Mutating a nanobody against a short chain dehydrogenase

The target is a short chain dehydrogenase from Sphingomonadaceae.

Target sequence: MTTKYLIAFTNPVSVEQEQAYNDWYNGTHLPEVTALPGFRSAKRFKASASQLAGDPQFQYVALYELDDVETAVAALGKSAPDLTQTDTTAPEMQLIVVEEVFEHVPA

Starting nanobody, numbered sequentially along the chain: QVQLQESGGGLVQAGGSLRLSCAASGSISSFNFLGWYRQAPGKQRELVAVILGASTYYADSVKGRFTISRDNAKNTVYLQMDSLRPEDTAVYYCNANNWYNGRYDYWGQGTQVTVSS

In silico complex, binder last:
Amino acid sequence: MTTKYLIAFTNPVSVEQEQAYNDWYNGTHLPEVTALPGFRSAKRFKASASQLAGDPQFQYVALYELDDVETAVAALGKSAPDLTQTDTTAPEMQLIVVEEVFEHVPA
Amino acid sequence: QVQLQESGGGLVQAGGSLRLSCAASGSISSFNFLGWYRQAPGKQRELVAVILGASTYYADSVKGRFTISRDNAKNTVYLQMDSLRPEDTAVYYCNANNWYNGRYDYWGQGTQVTVSS
Repeated sequence: MTTKYLIAFTNPVSVEQEQAYNDWYNGTHLPEVTALPGFRSAKRFKASASQLAGDPQFQYVALYELDDVETAVAALGKSAPDLTQTDTTAPEMQLIVVEEVFEHVPA
Repeated sequence: QVQLQESGGGLVQAGGSLRLSCAASGSISSFNFLGWYRQAPGKQRELVAVILGASTYYADSVKGRFTISRDNAKNTVYLQMDSLRPEDTAVYYCNANNWYNGRYDYWGQGTQVTVSS
């Protein structure tokens, strides 16, 4: 079975709220989401100061490893209204579910 | 602030079809989570169908019979329900949210669907 991921691209609502956004995301949101059925783990990334092309639209990426896409989406549907909410995240976001189609490991 | 209003429910014979509509008072194009839920008497509310970003997902019990869709120009979410069964009888609710931001989590009041044998 190939590993599947949910990738969430987001920004804080403002520079002034960025710390609160990260505190909520790291300390509350990731633990709550990864406790749901169908989620295995997550990690978050911030856009590097070194970019290959222009400024990225999103400064932060959450990568959720999924045990099962349908289970995870159903769990989000059931639980999203009850998750701890925040007003520190910008409304623009991008979500994508992906699956590994190939892995190359150098010799 | 967005308000959601469901319509299209009613009484239908088993094997029949209904199309539910969820009209929004504002733009739905920025929502990455649009869903239909249902609650039958004596049961917990359950997910029926969801649009999550560019993907759609369905509960096993409705897969192949129901189709969720959106029309951003009309700010409306639809649930096409075909081959209806008595066990589909429930109040159907629509939801629009951005997953984690409570300022953008909206629910309709629900519409009754009754499927007779």

All structures and effects described here come from computer prediction, and real binding may differ.

The first round makes L52I in the nanobody's CDR2, and the mutation is predicted to be harmless. Leu52 lies against the target's helical Val73 and against Leu95 on a strand. Isoleucine, just as hydrophobic but branched closer to the backbone, keeps only Val73, so the contact with Leu95 seems dispensable. With no gain, the starting design remains the template, the best design so far on which each new mutation is made.

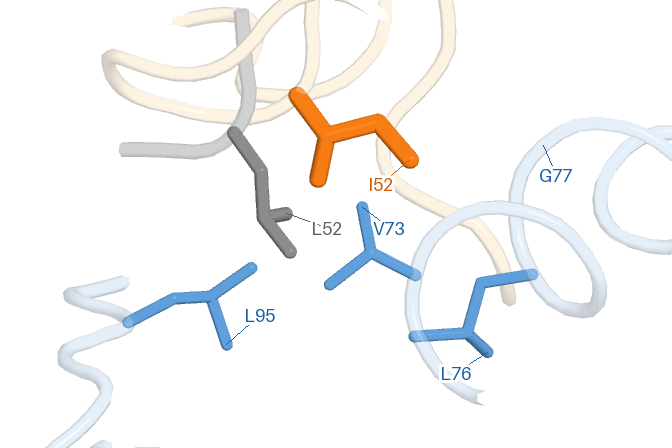
L52I is shown near the target's Val73, Leu76, Gly77 and Leu95, with the old side chain in gray, the new one in orange and target residues in blue. Only one of the repeated predictions is pictured each time, with dashes for its possible hydrogen bonds; the description keeps to bonds found in a majority of the models.

F33L, in CDR1, leaves predicted binding unchanged. The ring of Phe33 covers the target's Leu76 and Gly77, whereas the smaller leucine only grazes Leu76 and Ala80. The contacts do not explain why this looser fit costs nothing. The template keeps Phe33.

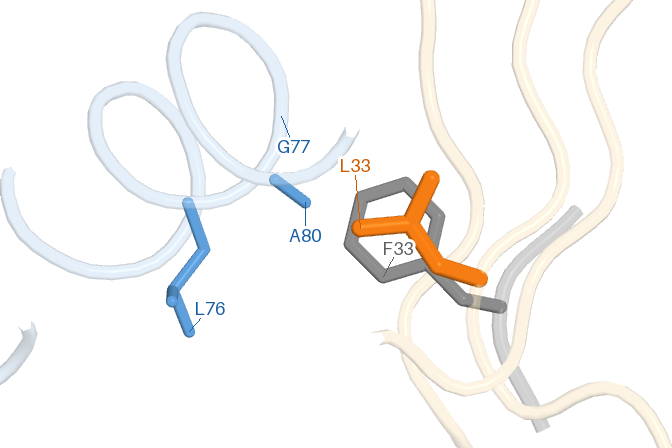
F33L is shown with the target's Leu76, Gly77 and Ala80.

With Y104W in CDR3, computed binding goes up. Both aromatic side chains rest on Pro91 in a target loop, but tryptophan offers the proline ring a broader face, which may explain the gain. The change also spreads: the nanobody's Phe33 and Asn95 now meet the target's Pro81, and its Trp99 reaches Ala80. Some contacts disappear, including a salt bridge from framework Lys63 to the target's Glu70. The benefit could therefore be partly in how the whole nanobody settles. Y104W enters the template.

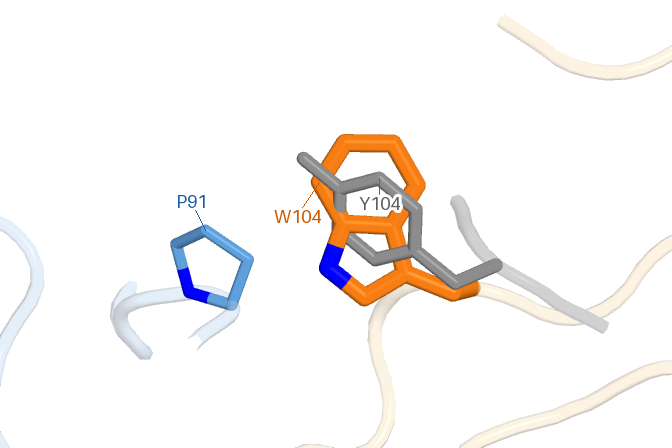
Y104W is shown with the target's Pro91.

The next round tries Y57N in CDR2, and the modelled interaction gets weaker. In the template, Tyr57 leans on the target's Ala74. Asparagine touches Glu70, Val73 and Ala74 and forms a hydrogen bond to the Glu70 backbone, which looks promising in isolation. However, the nanobody's Phe33 and Tyr37 both come away from the target's Pro81, and its Leu47 leaves Lys78. The local polar bond probably cannot repay this loss of packing along the helix. Tyr57 stays.

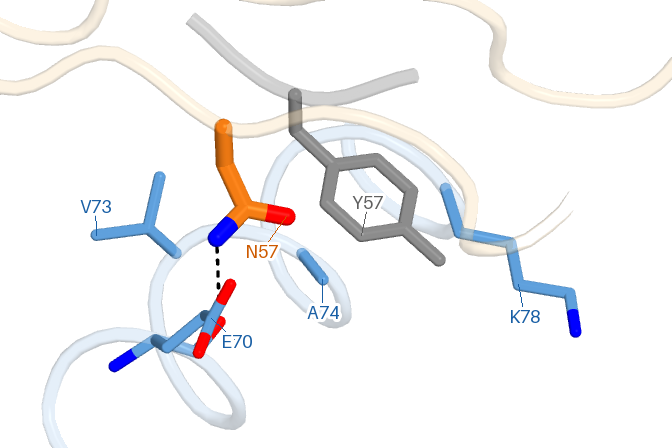
Y57N is shown with the target's Glu70, Val73, Ala74 and Lys78.

Y100L, in CDR3, makes no appreciable difference to computed binding. Tyr100 sits against the target's Thr10, Met93 and Leu95. Leucine gives up Thr10 but holds the two strongly hydrophobic partners, while the nanobody's Asn98 and Asn101 close in on Met93. A nonpolar side chain appears to be enough here, without a ring or hydroxyl. The template retains tyrosine.

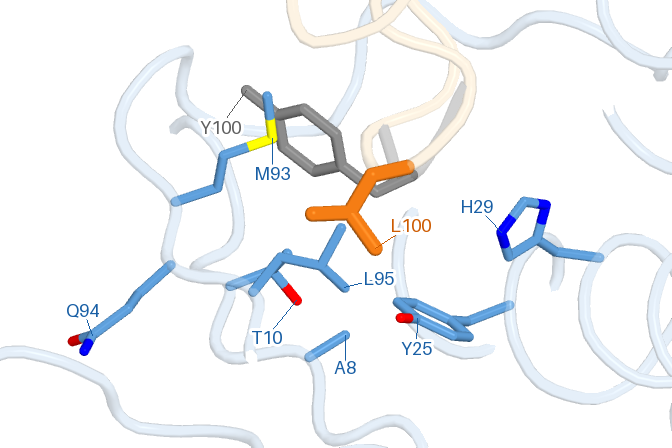
Y100L is shown with target residues including Thr10, Met93 and Leu95.

At the same position, Y100R is predicted to be harmful. The variant cannot be placed on the target with confidence, so its contacts are unknown. Since tyrosine and leucine both suit the patch formed by the target's Met93 and Leu95, a likely cause is the cost of bringing a charged group into nonpolar surroundings. Arginine is not adopted.

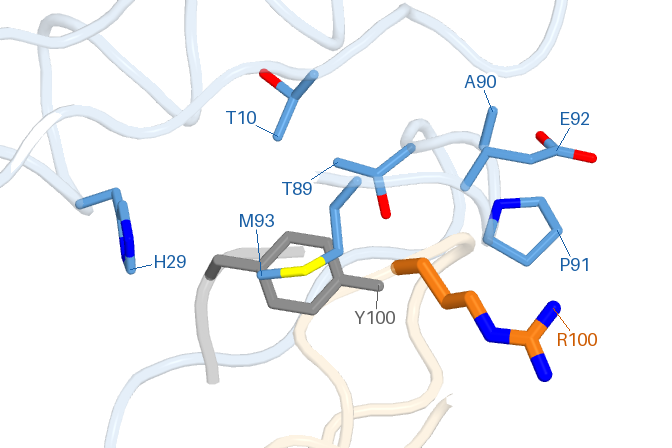
Y100R, laid onto the template's pose, is shown with target residues including Thr10, His29, Pro91 and Met93.

W104R changes the recently introduced CDR3 tryptophan, and predicted binding is reduced. The flexible arginine finds no lasting partner in place of the target's Pro91. The nanobody also shifts, with its Phe33 and Asn95 losing the Pro81 contacts that arrived with tryptophan. Taken with the tyrosine result, this suggests that a large ring on Pro91 helps position the rest of the interface. Trp104 is kept.

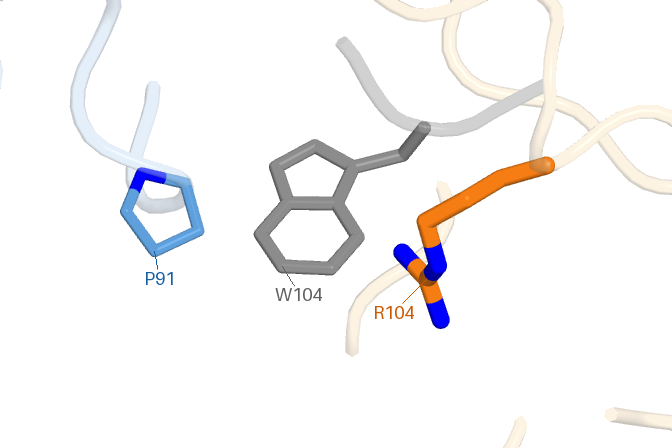
W104R is shown with the target's Pro91.

The variant carrying N95R, at the base of CDR3, is predicted to bind more weakly. Like the nanobody's Asn95, arginine touches the target's Pro81, and it adds a hydrogen bond to the Gly77 backbone. Yet the pose moves: the nanobody's Phe33 loses Leu76 and Ala80, its Tyr37 loses Pro81, and its Asp60 comes close to the target's similarly charged Glu70. The long side chain may be too bulky for a surface that fits so closely over the helix. The template is unaltered.

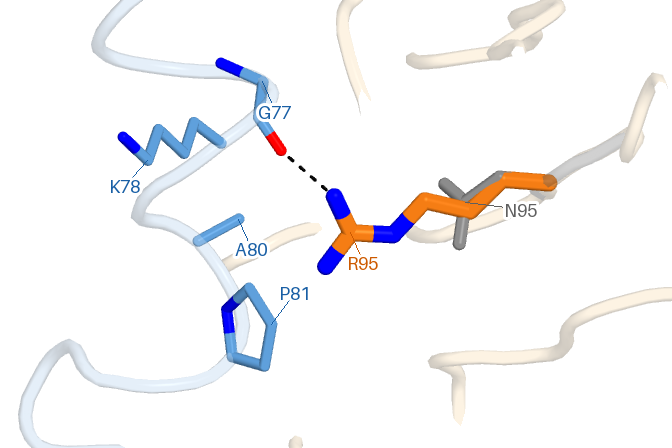
N95R, with the old binder laid onto the new pose, is shown with the target's Gly77, Lys78, Ala80 and Pro81.

For N101V in CDR3, predicted binding stays about level. Asn101 touches the target's Thr89 and hydrogen bonds to it through its own backbone. Valine preserves both interactions and adds Met93, so the asparagine amide is apparently unnecessary. Meanwhile the nanobody's Asp105 loses a hydrogen bond to the target's Gln85, which may offset the added packing. Valine is not carried forward.

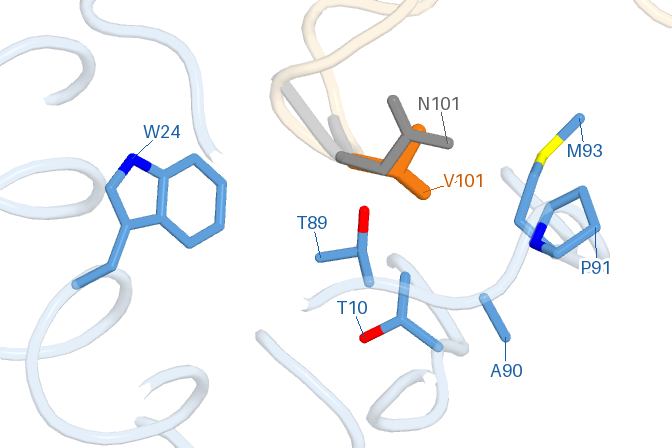
N101V is shown with target residues including Thr10, Thr89, Pro91 and Met93.

Computed binding goes down with V50Y in CDR2. Val50 sits directly on the target's Gly77, where the absence of a side chain lets the nanobody approach the helix closely. Tyrosine probably needs more room than this spot allows, although the variant's placement is too uncertain to confirm a clash. Val50 remains.

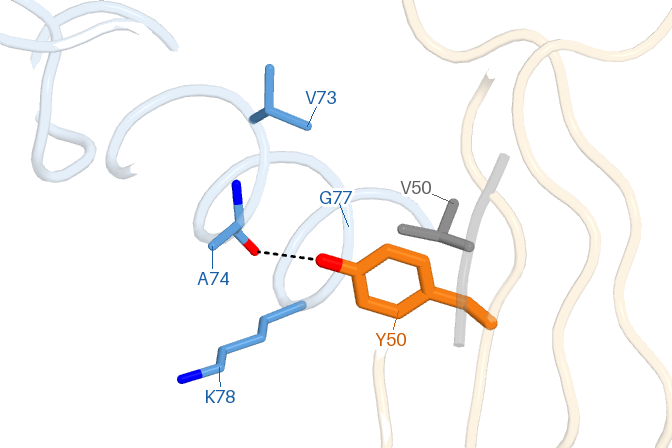
V50Y is shown with the target's Val73, Ala74, Gly77 and Lys78.

Back in CDR3, N101L is predicted to be helpful. Leucine keeps the backbone hydrogen bond and packing that asparagine has with the target's Thr89, and extends to Thr10, Pro91 and Met93. It is a carbon longer than valine and seems to fill a largely nonpolar recess that valine only enters. The bond between the nanobody's Asp105 and the target's Gln85 is lost again, but this time the balance is favorable. The template becomes Y104W/N101L.

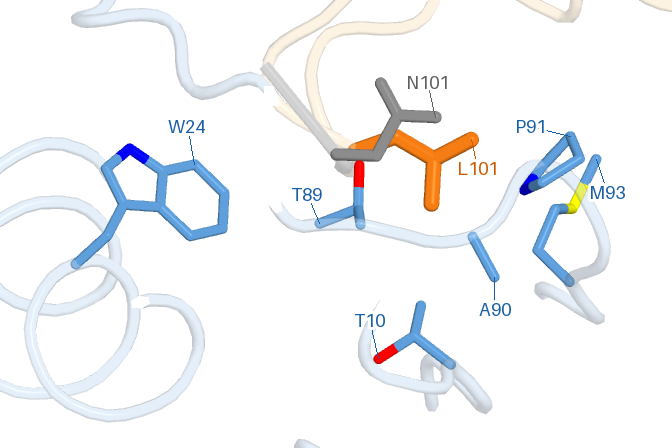
N101L is shown with target residues including Thr10, Thr89, Pro91 and Met93.

L52V shortens a CDR2 side chain and is predicted to weaken binding. In the current template, Leu52 spans the target's Val73 and Leu76, but valine reaches only Val73. Nearby, the nanobody's Tyr57 moves from the target's Ala74 to Glu70. Isoleucine also touched only Val73 and was tolerated, though in an earlier template, so the smaller hydrophobic volume of valine may matter more than any one contact. Leu52 is retained.

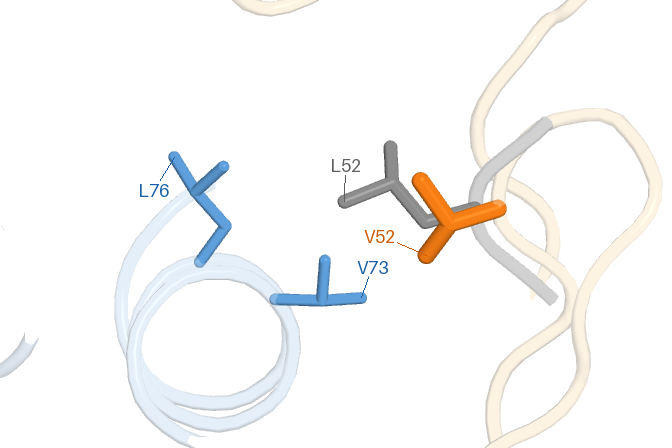
L52V is shown with the target's Val73 and Leu76.

G102Q adds a side chain within CDR3, and the modelled interaction gets much weaker. Gly102 forms a backbone-to-backbone hydrogen bond with the target's Thr86. Glutamine keeps that bond and even packs against Thr86, but elsewhere the nanobody's Trp99 loses the target's Leu6 and Val33, and its Tyr57 loses Ala74. Glycine can adopt backbone angles that are costly for other residues, so replacing it may distort the loop that presents Trp99. The mutation is dropped.

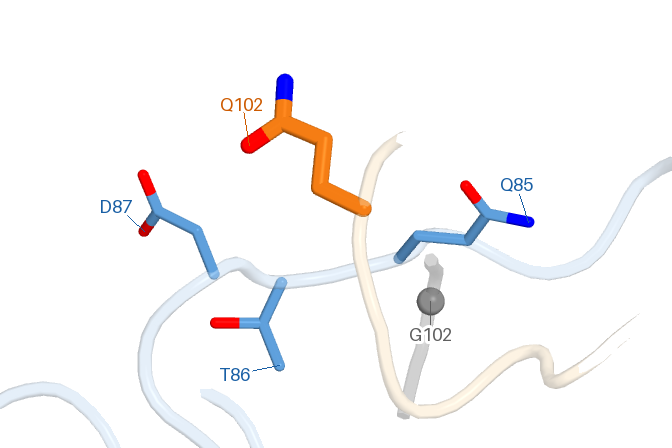
G102Q, with the old binder laid onto the new pose, is shown with the target's Gln85, Thr86 and Asp87.

The smaller substitution G102S is also predicted to be very harmful. Serine touches the target's Gln85 but lacks glycine's backbone bond to Thr86. The nanobody's Tyr100 leaves the target's Leu95, its Leu101 leaves Thr10, and its Leu52 leaves Leu76. Because glutamine keeps the Thr86 bond and still fares badly, that bond alone cannot explain both results. More likely, the loop needs glycine's flexibility or its lack of a side chain, and the template keeps it.

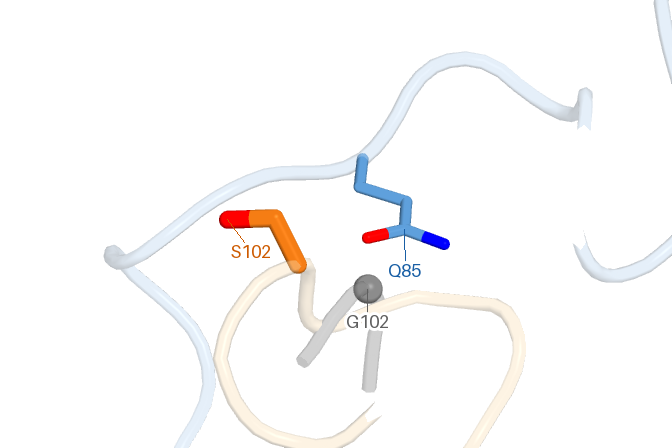
G102S, with the old binder laid onto the new pose, is shown with the target's Gln85.

With L101F in CDR3, computed binding falls sharply. No reliable pose emerges to compare with leucine's fit among the target's Thr10, Thr89, Pro91 and Met93. Phenylalanine is hydrophobic too, but its rigid ring plausibly overfills a space that accepts asparagine, valine and leucine. Leu101 stays in place.

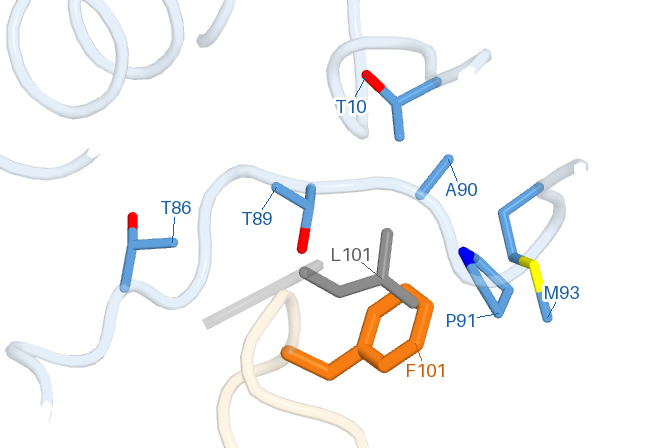
L101F, laid onto the template's pose, is shown with target residues including Thr10, Thr89, Pro91 and Met93.

D105T, near the end of CDR3, is predicted to bind more tightly. In this template, Asp105 only brushes the target's Pro81 and Gln85. Threonine makes a hydrogen bond to Gln85, restoring a link that was lost when Leu101 came in. A neutral polar group may suit this spot better than a carboxylate, which is costly to pull partly out of water without a good partner. The template is now Y104W/N101L/D105T.

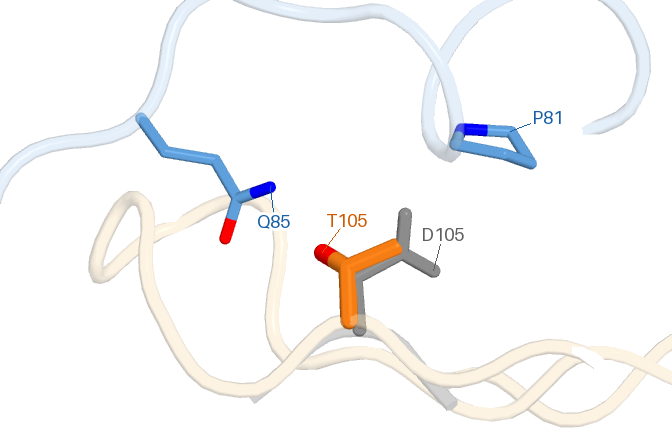
D105T is shown with the target's Pro81 and Gln85.

L101I swaps the CDR3 leucine for its isomer, and predicted binding is reduced. Isoleucine holds the backbone bond to the target's Thr89 and the packing with Thr89, Pro91 and Met93, but misses Thr10. The nanobody's Trp99 also loses the target's Leu6, and its Arg103 loses a hydrogen bond to Asp87. New backbone bonds from the nanobody's Trp104 and Thr105 to the target's Gln85 evidently do not compensate. Valine, likewise branched next to the backbone, also misses Thr10, suggesting that shape matters here as well as size. Leucine is kept.

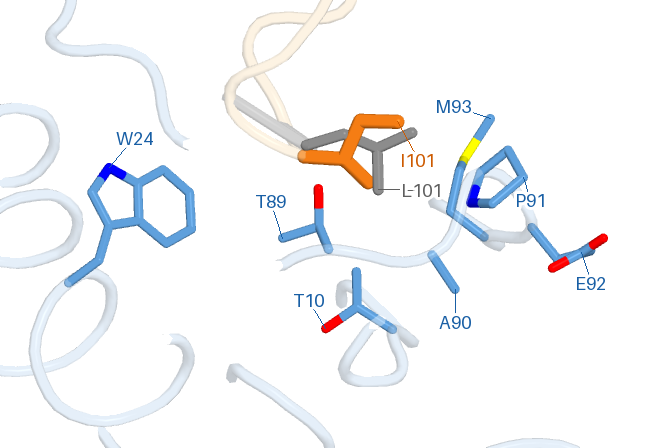
L101I is shown with target residues including Thr10, Thr89, Pro91 and Met93.

The best design overall is N101L/Y104W/D105T, with all three mutations in CDR3. It is predicted to bind far more tightly than the starting nanobody, although confidence in its modelled interface is only moderate.

Final sequence: QVQLQESGGGLVQAGGSLRLSCAASGSISSFNFLGWYRQAPGKQRELVAVILGASTYYADSVKGRFTISRDNAKNTVYLQMDSLRPEDTAVYYCNANNWYLGRWTYWGQGTQVTVSS

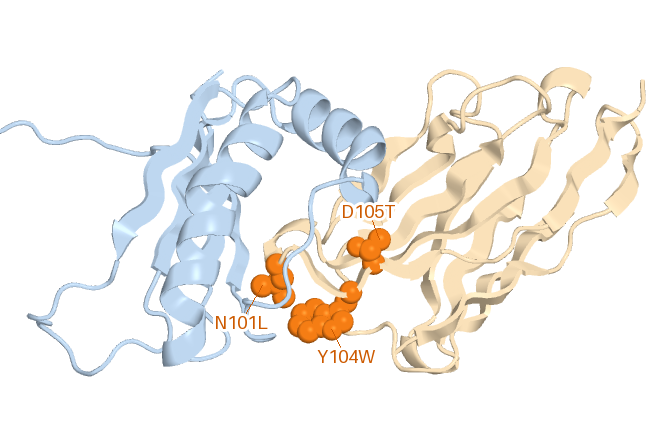
The final complex is shown with the target in pale blue, the nanobody in pale orange and the side chains that differ from the start as orange spheres.

For this target, the predictions favor a close, mostly nonpolar fit over the helical surface from Val73 to Pro81. The nanobody supplies it with Phe33, Tyr37, Leu47, Val50, Leu52, Tyr57, Asn95 and Trp107. Positions 50 and 95 do best with their compact residues, position 52 with a hydrophobic side chain the size of leucine, and position 57 with tyrosine rather than asparagine. Position 33 accepts phenylalanine or leucine.

CDR3 carries the other half of the interface. Its Trp99, never mutated here, lies among the target's Leu6, His29, Val33, Leu76, Ala80 and Leu83. The predictions favor tyrosine or leucine at position 100 against the target's Met93 and Leu95, leucine at 101 reaching Thr10, and tryptophan at 104 on Pro91. Along the target's loop from Gln85 to Thr89, they favor glycine at 102, the hydrogen bonds made by Arg103, and threonine at 105 bonded to Gln85.

The changes to avoid, by these predictions, are arginine at nanobody positions 95, 100 or 104, aromatic rings at 50 or 101, and side chains at 102, where even serine is costly. An extra hydrogen bond is no guarantee of a predicted gain when it comes at the expense of packing elsewhere.